The target was an (S)-ureidoglycine aminohydrolase cupin domain-containing protein from Gammaproteobacteria.

Target sequence (residues named without a prefix): MSLDVTALVRFEGAATPAEHSTVAAERRVRGSGAQAVWNHYADASGQFFAGVWQGEVGAWRVHYTEHEFCHLLEGRVALHDEAGGSATFAAGDSFVIPAGFSGTWEVLEPARKLYAIFEPKAG

Starting antibody Fv (heavy chain H: and light chain L:, each numbered sequentially): VH: QVQLVQSGAEVKKPGASVKVSCKASGYTFTGPYTNWMRQAPGQGLEWMGWIRTDDSETTYADKFQGRVTFTLDTSISTAYMELSRLRSDDTAVYYCARRVLEERGPNFYWGQGTLVTVSS VL: DVVMTQSPLSLPVTLGQPASISCRSSQSPDDNGSDLNVHWYLQKPGQSPQLLIYLTEVRYSGVPDRFSGSGSGTDFTLKISRVEAEDVGVYYCMQVHKKRKTFGQGTKLEIK

Predicted starting complex, target first:
């Protein structure tokens, strides 16, 4: 049976509450680690997610088991790898963080992004 | 706090090799790379390369490719740099450094340096 | 095979006056439009290099606001608005590219 348009998920719909959190203290490098997530969609298999993320100025360690598409709406961020390489992104930029990336996520200016995540299943 | 303690000063003749050790002590989060740098008298810093502690992968700066070898003894938390076919212009202080993983940007813990003098 | 070219190599400055150090990278900007970045270090006499500015313009924690960085393309600048006695030492720009590190030649700042 084919889905109809009522199955489409709008990010601007008011039904998704924000999930506020603080990055665990042992991962924080700078700042409070305050962030909020509106996870507007999760598929039935639990592998695909899409939504909005918001974060305050700060920095924390990350390790990705998932592939994440990001599109920055506001602010400025940097990703630092373990060897000291860095990439900076600003509002309007799109990028992918592939599974296996480890490093530091730094919020240079309060930031907001659209995301889509694919979490591969273990074999 | 991490300390990187290097082996003592060495005097070598041209054509010889030198092996400098770098022992990590004290626990902290550092990146998995031990970098090697040198600084000739009155000159700037040169990056020589790194060795990755997880798998012993190495990268050597182009200038030193073929003359330098990095190794590890993880059982004693020690990295080694061996430079062969020494010339008088290899006289320098040699440093090991590891990235501060708990910091933003490329900040490093540095060893105290090892003076290697190459003279005929 | 990145080369970082600094100028000047020697910089005598009167106390309280501004100073400016330039750095140029031989690396072209990425195809996807990402800007190059450099980092600035100060090596005071007898000390290890210390990070001043990272990502071209971001001051490291505890660095006075008289230090500022800027740049675009392959050209980068460190400025000190008012030089103080504690600023004496050798300044390096550095770039990380594909996990490889390249330092500039260094700029020795001295008080006249």
């Amino acid at each position: 049976m084919s889905l109809d348009v009522t199955a489409l998920v709008r990010f601007e719909g008011a039904a998704t509450p924000a999930e506020h959190s603080t990055v665990a203290a042992e991962r924080r490098v700078r700042g409070s680690g305050a962030q909020a997530v509106w996870n507007h969609y999760a598929d039935a298999s639990g592998q695909f997610f899409a939504g909005v993320w918001q974060g305050e100025v700060g920095a924390w360690r990350v390790h990705y088991t998932e592939h994440e598409f990001c599109h920055l709406l506001e602010g400025r961020v940097a990703l630092h790898d373990e060897a000291g390489g860095s990439a900076t992104f600003a509002a309007g930029d799109s990028f992918v963080i592939p599974a296996g990336f480890s490093g530091t996520w730094e919020v240079l200016e309060p930031a907001r992004k659209l995301y889509a995540i694919f979490e591969p299943k273990a074999g | 706090q991490v300390q990187l303690v290097q082996s003592g000063a060495e005097v070598k003749k041209p054509g010889a090799s030198v092996k400098v050790s770098c022992k990590a002590s004290g626990y902290t989060f550092t990146g998995p790379y031990t970098n090697w740098m040198r600084q000739a008298p009155g000159q700037g810093l040169e990056w020589m390369g790194w060795i990755r502690t997880d798998d012993s992968e190495t990268t050597y700066a182009d200038k030193f490719q073929g003359r330098v070898t990095f190794t590890l003894d993880t059982s004693i938390s020690t990295a080694y740099m061996e430079l062969s076919r020494l010339r008088s212009d290899d006289t320098a202080v040699y440093y090991c450094a590891r990235r501060v993983l708990e910091e933003r940007g490329p900040n490093f813990y540095w060893g105290q340096g090892t003076l290697v003098t190459v003279s005929s | 095979d990145v080369v970082m070219t600094q100028s000047p190599l020697s910089l005598p400055v009167t106390l309280g006056q501004p100073a400016s150090i330039s750095c140029r990278s031989s690396q072209s900007p990425d195809d996807n439009g990402s800007d190059l970045n450099v980092h600035w270090y100060l090596q005071k006499p007898g000390q290890s290099p210390q990070l001043l500015i990272y990502l071209t313009e971001v001051r490291y924690s505890g660095v006075p606001d008289r230090f500022s960085g800027s740049g675009s393309g392959t050209d980068f600048t460190l400025k000190i608005s008012r030089v103080e006695a504690e600023d004496v030492g050798v300044y390096y720009c550095m770039q990380v590219h594909k996990k490889r590190k390249t330092f500039g030649q260094g700029t020795k700042l001295e008080i006249k």

All structures and changes in binding were computed predictions, not laboratory measurements.

Variant 1 carried H:Arg99→Asn and L:Val96→Trp. Predicted affinity worsened relative to the starting design, which served as the baseline. Both original side chains lay against target Gly84, and the valine also met Gly85. Glycine lets a partner approach the backbone closely, so a bulky tryptophan may not have fitted, but the variant could not be placed reliably on the target.

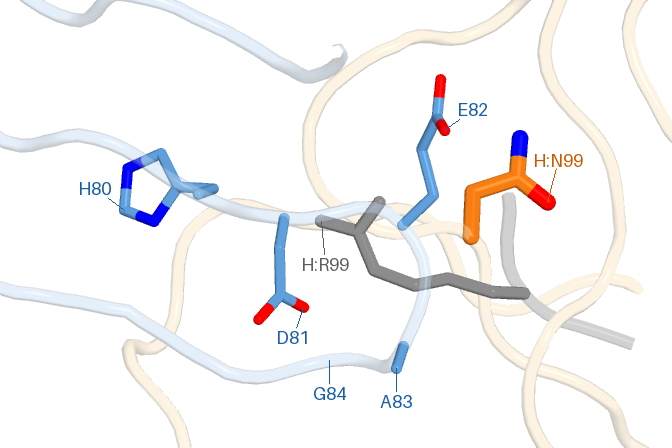
H:Arg99→Asn near target His80 to Gly84, with the old side chain in gray, the new one in orange and target residues in blue. Only one of the repeated predictions is pictured each time, with dashes for its possible hydrogen bonds; some don't hold up in repeat predictions, and the text doesn't count them.

Given H:Tyr33→Asp and L:Val96→Thr, variant 2 was expected to fall short of the baseline in binding. The tyrosine had rested on target Glu82 and Ala83, where aspartate would trade a broad ring for a negative charge beside another acid. Threonine would add polarity against the target glycines. Either could have hurt, though no dependable binding geometry emerged.

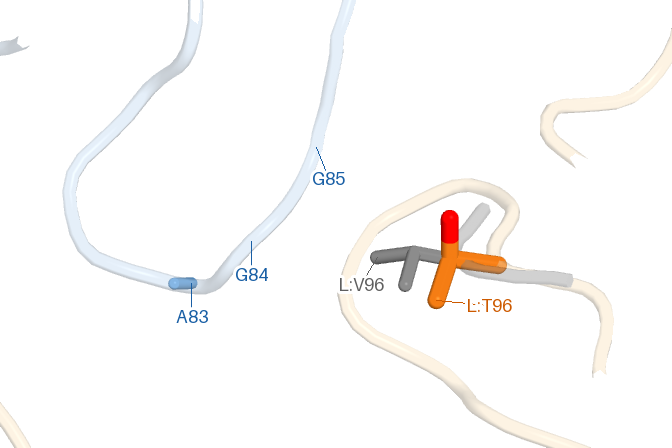
L:Val96→Thr, overlaid on the earlier design's pose, with target Ala83, Gly84 and Gly85.

In variant 3, H:Glu102→Phe with L:His39→Arg was a predicted loss for binding. The glutamate had only grazed target Val29 and Arg61, and the histidine Gly84. Larger side chains may have crowded these spots, but the modelled complex was too uncertain to tell.

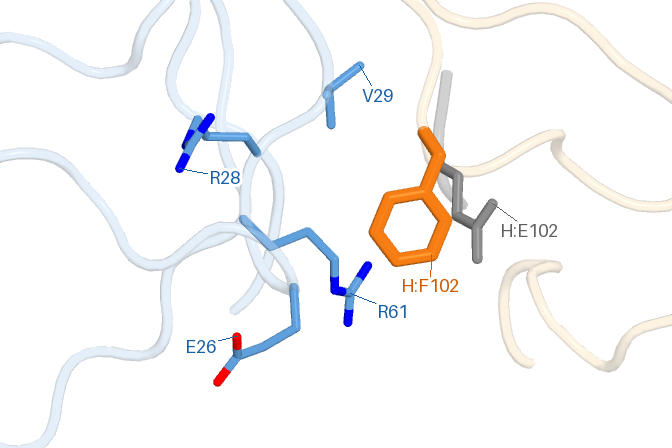
H:Glu102→Phe with target Glu26, Arg28, Val29 and Arg61.

Variant 4 carried H:Arg99→Tyr and H:Leu101→His. Predicted affinity improved greatly, and this became the baseline. Within CDR-H3, tyrosine kept the packing on target Gly84, while histidine settled against His80 and Thr104, where leucine had merely brushed Arg61 and Thr104. Elsewhere, L:Leu55 gained target Ala78 and Leu108, and H:Arg104 left Glu106 and the like-charged Arg30. Fuller packing and less repulsion plausibly helped, although neither mutation could be credited alone.

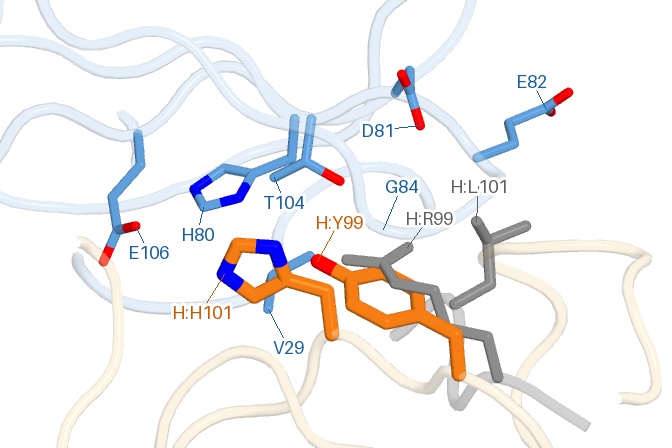
H:Arg99→Tyr and H:Leu101→His with target residues including His80, Gly84 and Thr104.

Given L:Glu57→Asp, variant 5 was expected to surpass the baseline in binding, and the mutation was carried forward. Both acids formed a salt bridge from CDR-L2 to target Arg76, so the contacts alone did not explain the gain. Aspartate is one methylene shorter and may have held the bridge with less flexibility to lose.

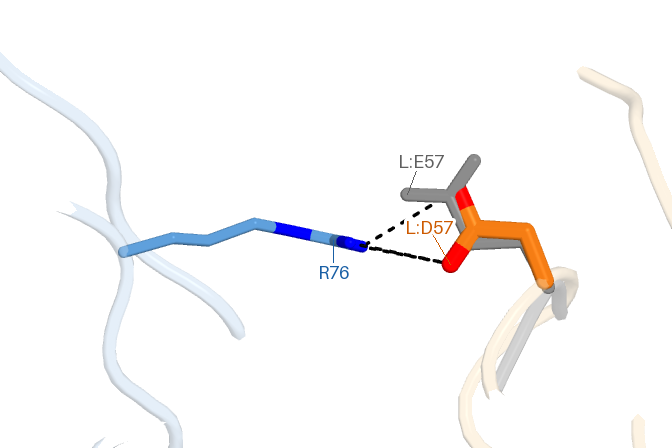
L:Glu57→Asp with target Arg76.

In variant 6, H:Tyr99→Asn with L:Asn37→Pro was a large loss for computed binding. The tyrosine had covered target Gly84, and the CDR-L1 asparagine had hydrogen-bonded to Ser86. A small amide offers less packing surface than a ring, and proline has no polar side chain, but the new contacts could not be modelled with confidence.

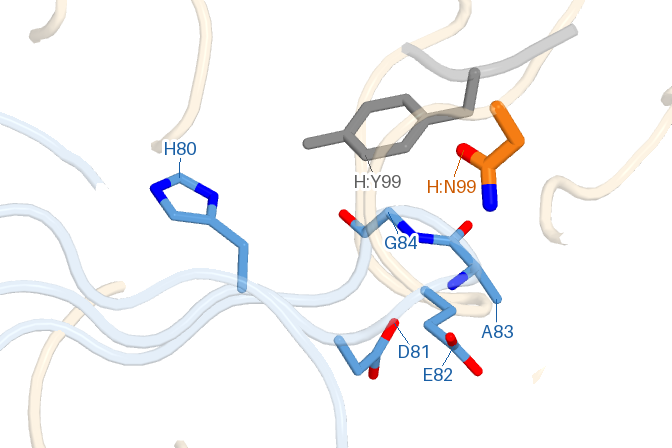
H:Tyr99→Asn, overlaid on the earlier design's pose, with target His80 to Gly84.

Variant 7 carried L:Val58→Ala. Predicted affinity worsened sharply. Valine in CDR-L2 had packed against target Leu108, which alanine scarcely reached, and a new contact between H:Phe29 and target Arg61 did not compensate. Because this mutation stood alone, it suggested that even a small hydrophobic contact could matter a great deal.

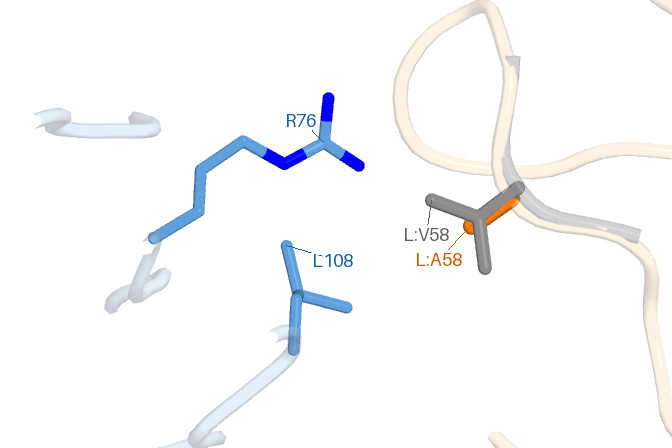
L:Val58→Ala with target Arg76 and Leu108.

Given H:Tyr33→Phe and H:Tyr99→His, variant 8 was expected to fall far short of the baseline in binding. Phenylalanine still met target Glu82 and Ala83, and histidine still met Gly84. L:Leu55 lost target Ala78, while H:Phe29 gained Arg61. These modest shifts did not account for so large a drop, which may have reflected the missing hydroxyls or the smaller ring at H:99.

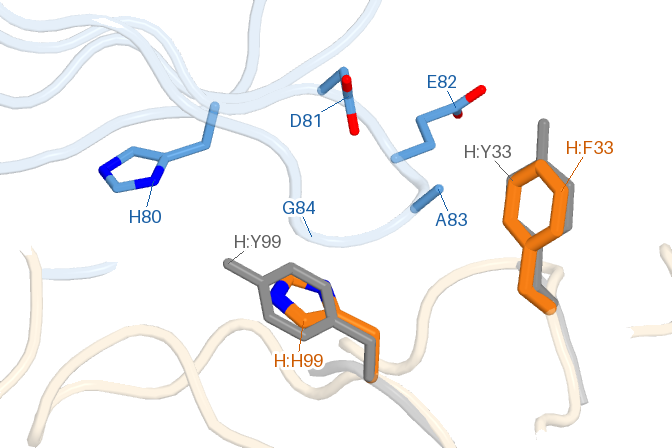
H:Tyr99→His and H:Tyr33→Phe with target His80 to Gly84.

In variant 9, H:Tyr99→Asn with L:Lys99→Gly was a large predicted loss for binding. The tyrosine had lain on target Gly84 and the CDR-L3 lysine on Ala83. No trustworthy complex resulted, but shrinking both side chains presumably withdrew support from the same stretch of target.

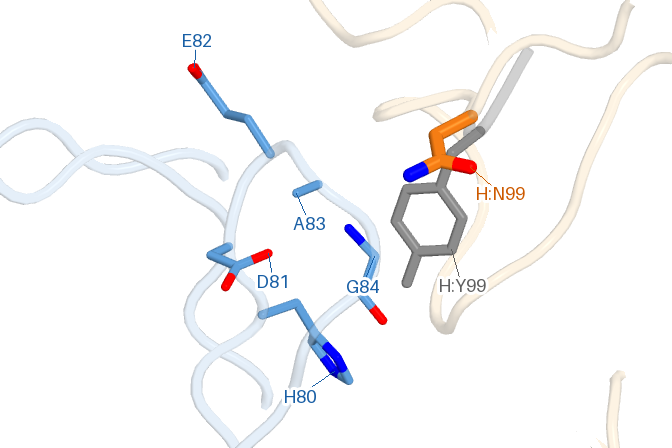
H:Tyr99→Asn with target His80 to Gly84.

Variant 10 carried H:Glu102→Asp and L:Lys101→Leu. Predicted affinity improved, and both mutations entered the baseline. Aspartate, like glutamate, only skimmed target Val29. Leucine gave up the lysine's hydrogen bond to the target Ala83 backbone and made no lasting contact. The benefit may therefore have been indirect: H:Pro106 now packed against target His80 and H:Phe108 against Gly84, although L:Tyr54 lost its packing with His80 and Glu106.

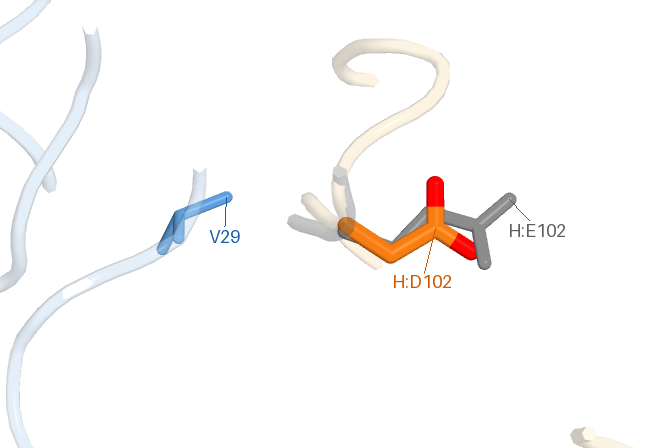
H:Glu102→Asp with target Val29.

Given L:Pro29→Val and L:Asn37→Pro, variant 11 was expected to roughly equal the baseline in binding, and it was not adopted. Neither residue at L:29 engaged the target steadily. At L:37, packing against target Ser86 replaced a hydrogen bond, which in this baseline went to Thr88. H:Thr30 also lost its hydrogen bond to target Arg61, with no evident net cost.

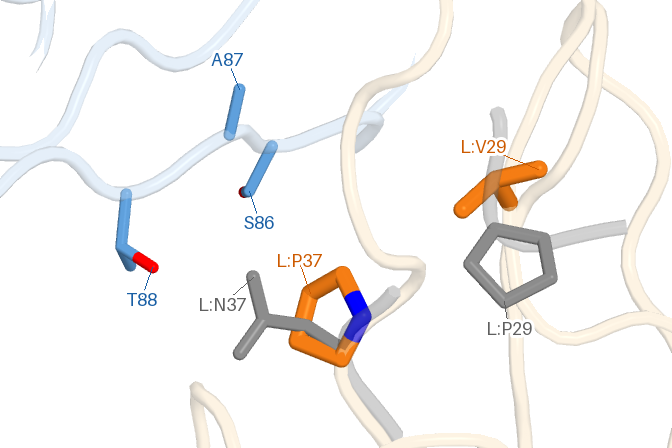
L:Asn37→Pro and L:Pro29→Val with target Ser86, Ala87 and Thr88.

In variant 12, H:Thr30→Val with L:Leu55→Ile was about neutral for predicted binding, so the baseline stood. Valine, lacking threonine's hydroxyl, lost both the hydrogen bond and the packing with target Arg61. Isoleucine kept target His80 but exchanged Leu108 for Thr88, to which L:Asn37 no longer bonded. New packing by H:Phe29 against target Val29 and Arg61, and by L:Tyr54 against Glu106, may have balanced the losses.

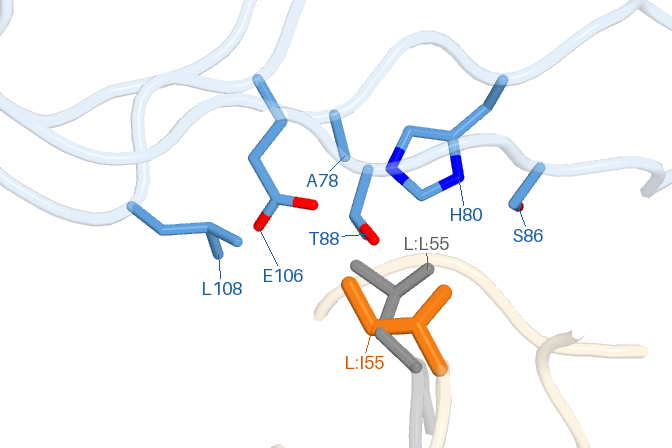
L:Leu55→Ile with target residues including His80, Thr88 and Leu108.

Variant 13 carried L:Asn37→Pro alone. Predicted affinity was roughly maintained, and the baseline kept its asparagine. Proline again traded the hydrogen bond to target Thr88 for packing against Ser86, while L:Tyr54 regained packing with Glu106. This tolerance pointed to H:Tyr99→Asn as the likelier cause of the loss in variant 6, though the baselines differed.

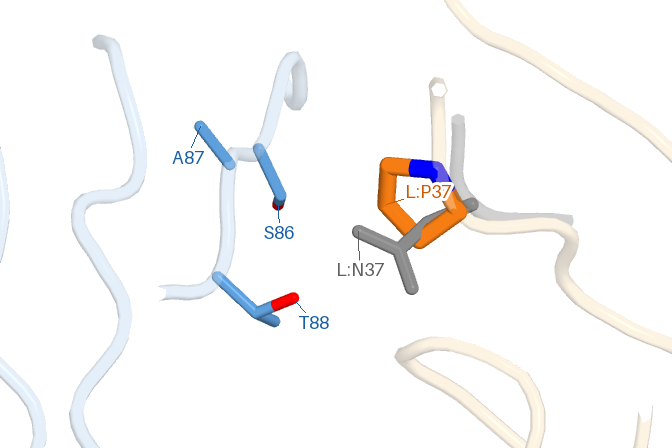
L:Asn37→Pro with target Ser86, Ala87 and Thr88.

Given L:Leu55→Trp and L:Asp57→Phe, variant 14 was expected to bind far more weakly than the baseline. Tryptophan retained target His80 and Leu108, reached Glu106 and Ser86, and hydrogen-bonded to the serine. However, phenylalanine found no stable contact to replace the salt bridge with target Arg76, and L:Tyr54 lost its hydrogen bond to Glu106. Extra surface apparently could not make up for those polar pairings.

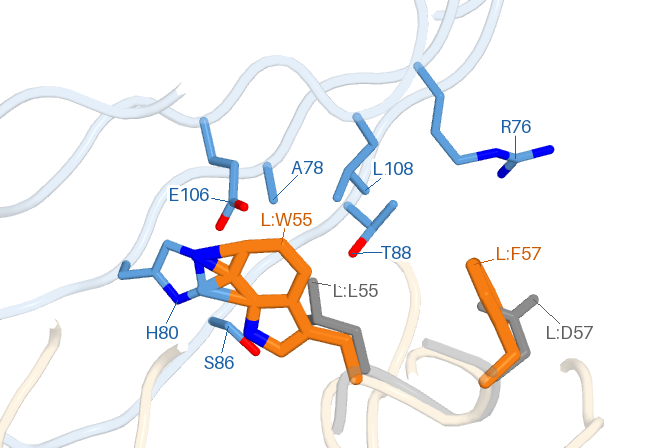
L:Leu55→Trp and L:Asp57→Phe with target residues including Arg76, His80, Ser86, Glu106 and Leu108.

In variant 15, H:Tyr99→Arg with H:Asp102→Glu, both returns to starting residues, was a large loss for modelled binding. Arginine kept target Gly84 and added a hydrogen bond to the Asp81 backbone, while glutamate lightly touched Val29 and Thr104. L:Tyr54 recovered packing with target His80 and Glu106, but H:Phe108 left Gly84 and H:Thr30 lost its bond to Arg61. The restored residues may have seated CDR-H3 less well.

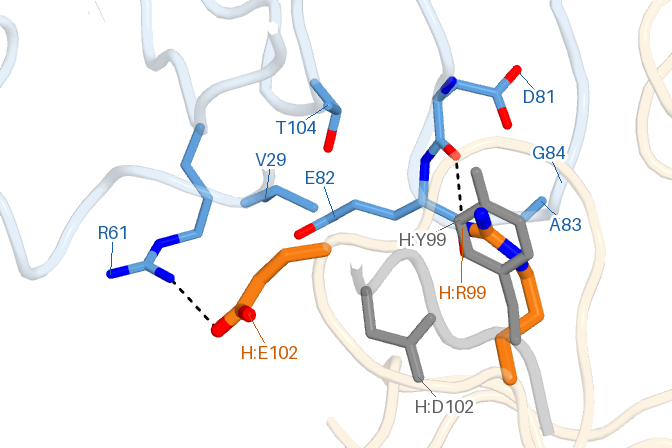
H:Tyr99→Arg and H:Asp102→Glu with target residues including Val29, Asp81, Gly84 and Thr104.

Variant 16 carried H:Tyr99→Ile and L:Val58→Ile. Predicted affinity worsened greatly. H:Ile99 still met target Gly84, and L:Ile58 packed against Leu108, whereas the valine in this baseline only grazed Leu108 and Arg76. No lost contact explained the result. A branched side chain may have covered glycine less well than a flat ring, but the mutations were not separated.

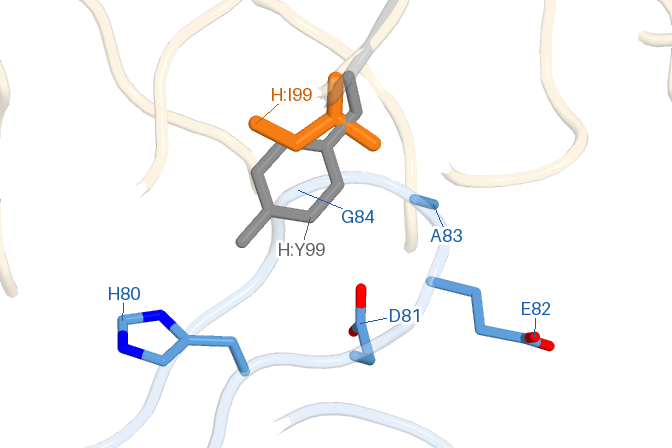
H:Tyr99→Ile with target His80 to Gly84.

Given H:Gly31→Lys and L:Ser34→Asn, variant 17 was expected to bind about as well as the baseline, which was retained. Glycine had brushed target Glu82, and lysine found no steady partner. At L:34, packing moved from target Phe89 to Ala87. H:Tyr99 gained target Glu82 while H:Thr30 lost its bond to Arg61, and these exchanges seemed to cancel.

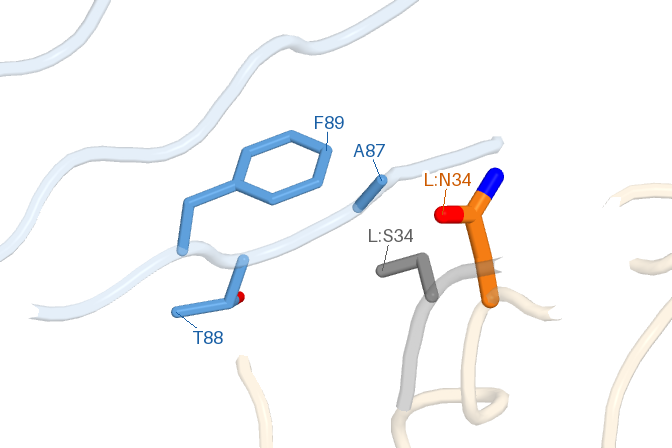
L:Ser34→Asn with target Ala87, Thr88 and Phe89.

The best design overall was variant 10, which had a confidently modelled interface and was predicted to bind far better than the start. It combined H:Arg99→Tyr, H:Leu101→His, H:Glu102→Asp, L:Glu57→Asp and L:Lys101→Leu.

Final sequence: VH: QVQLVQSGAEVKKPGASVKVSCKASGYTFTGPYTNWMRQAPGQGLEWMGWIRTDDSETTYADKFQGRVTFTLDTSISTAYMELSRLRSDDTAVYYCARYVHDERGPNFYWGQGTLVTVSS VL: DVVMTQSPLSLPVTLGQPASISCRSSQSPDDNGSDLNVHWYLQKPGQSPQLLIYLTDVRYSGVPDRFSGSGSGTDFTLKISRVEAEDVGVYYCMQVHKKRLTFGQGTKLEIK

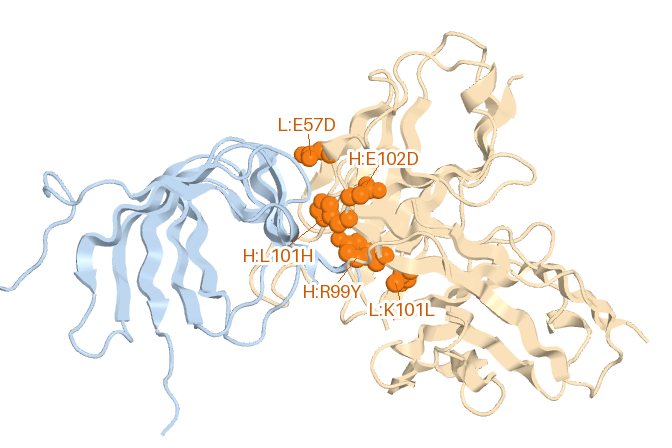
The whole final complex, with the target in pale blue, the binder in pale orange and side chains that differ from the start as orange spheres.

The predictions favored a binder that closely covered target Glu82 to Gly85, where a loop runs into a strand. H:Pro32, H:Tyr33 and L:Lys99 met the loop, while H:Tyr99, H:Phe108 and L:Val96 laid aromatic or compact nonpolar side chains on the glycines. Beside that patch, they favored histidine at H:101 against target His80 and Thr104, with H:Pro106 and L:Leu55 also on His80. They also favored a short acid at L:57 for target Arg76 and valine over alanine at L:58 near Leu108. The best design kept the hydrogen bond from L:Tyr54 to target Glu106, and H:Asp102 and L:Leu101 were favored as a pair despite little direct contact.

Positions H:30, H:31, L:29, L:34 and L:37 tolerated the substitutions tried. The predictions argued against trimming L:Val58, placing large aromatics at L:55 and L:57 together, or replacing H:Tyr99. Asparagine, histidine, arginine and isoleucine all fared far worse in place of that tyrosine, although each came with a second mutation.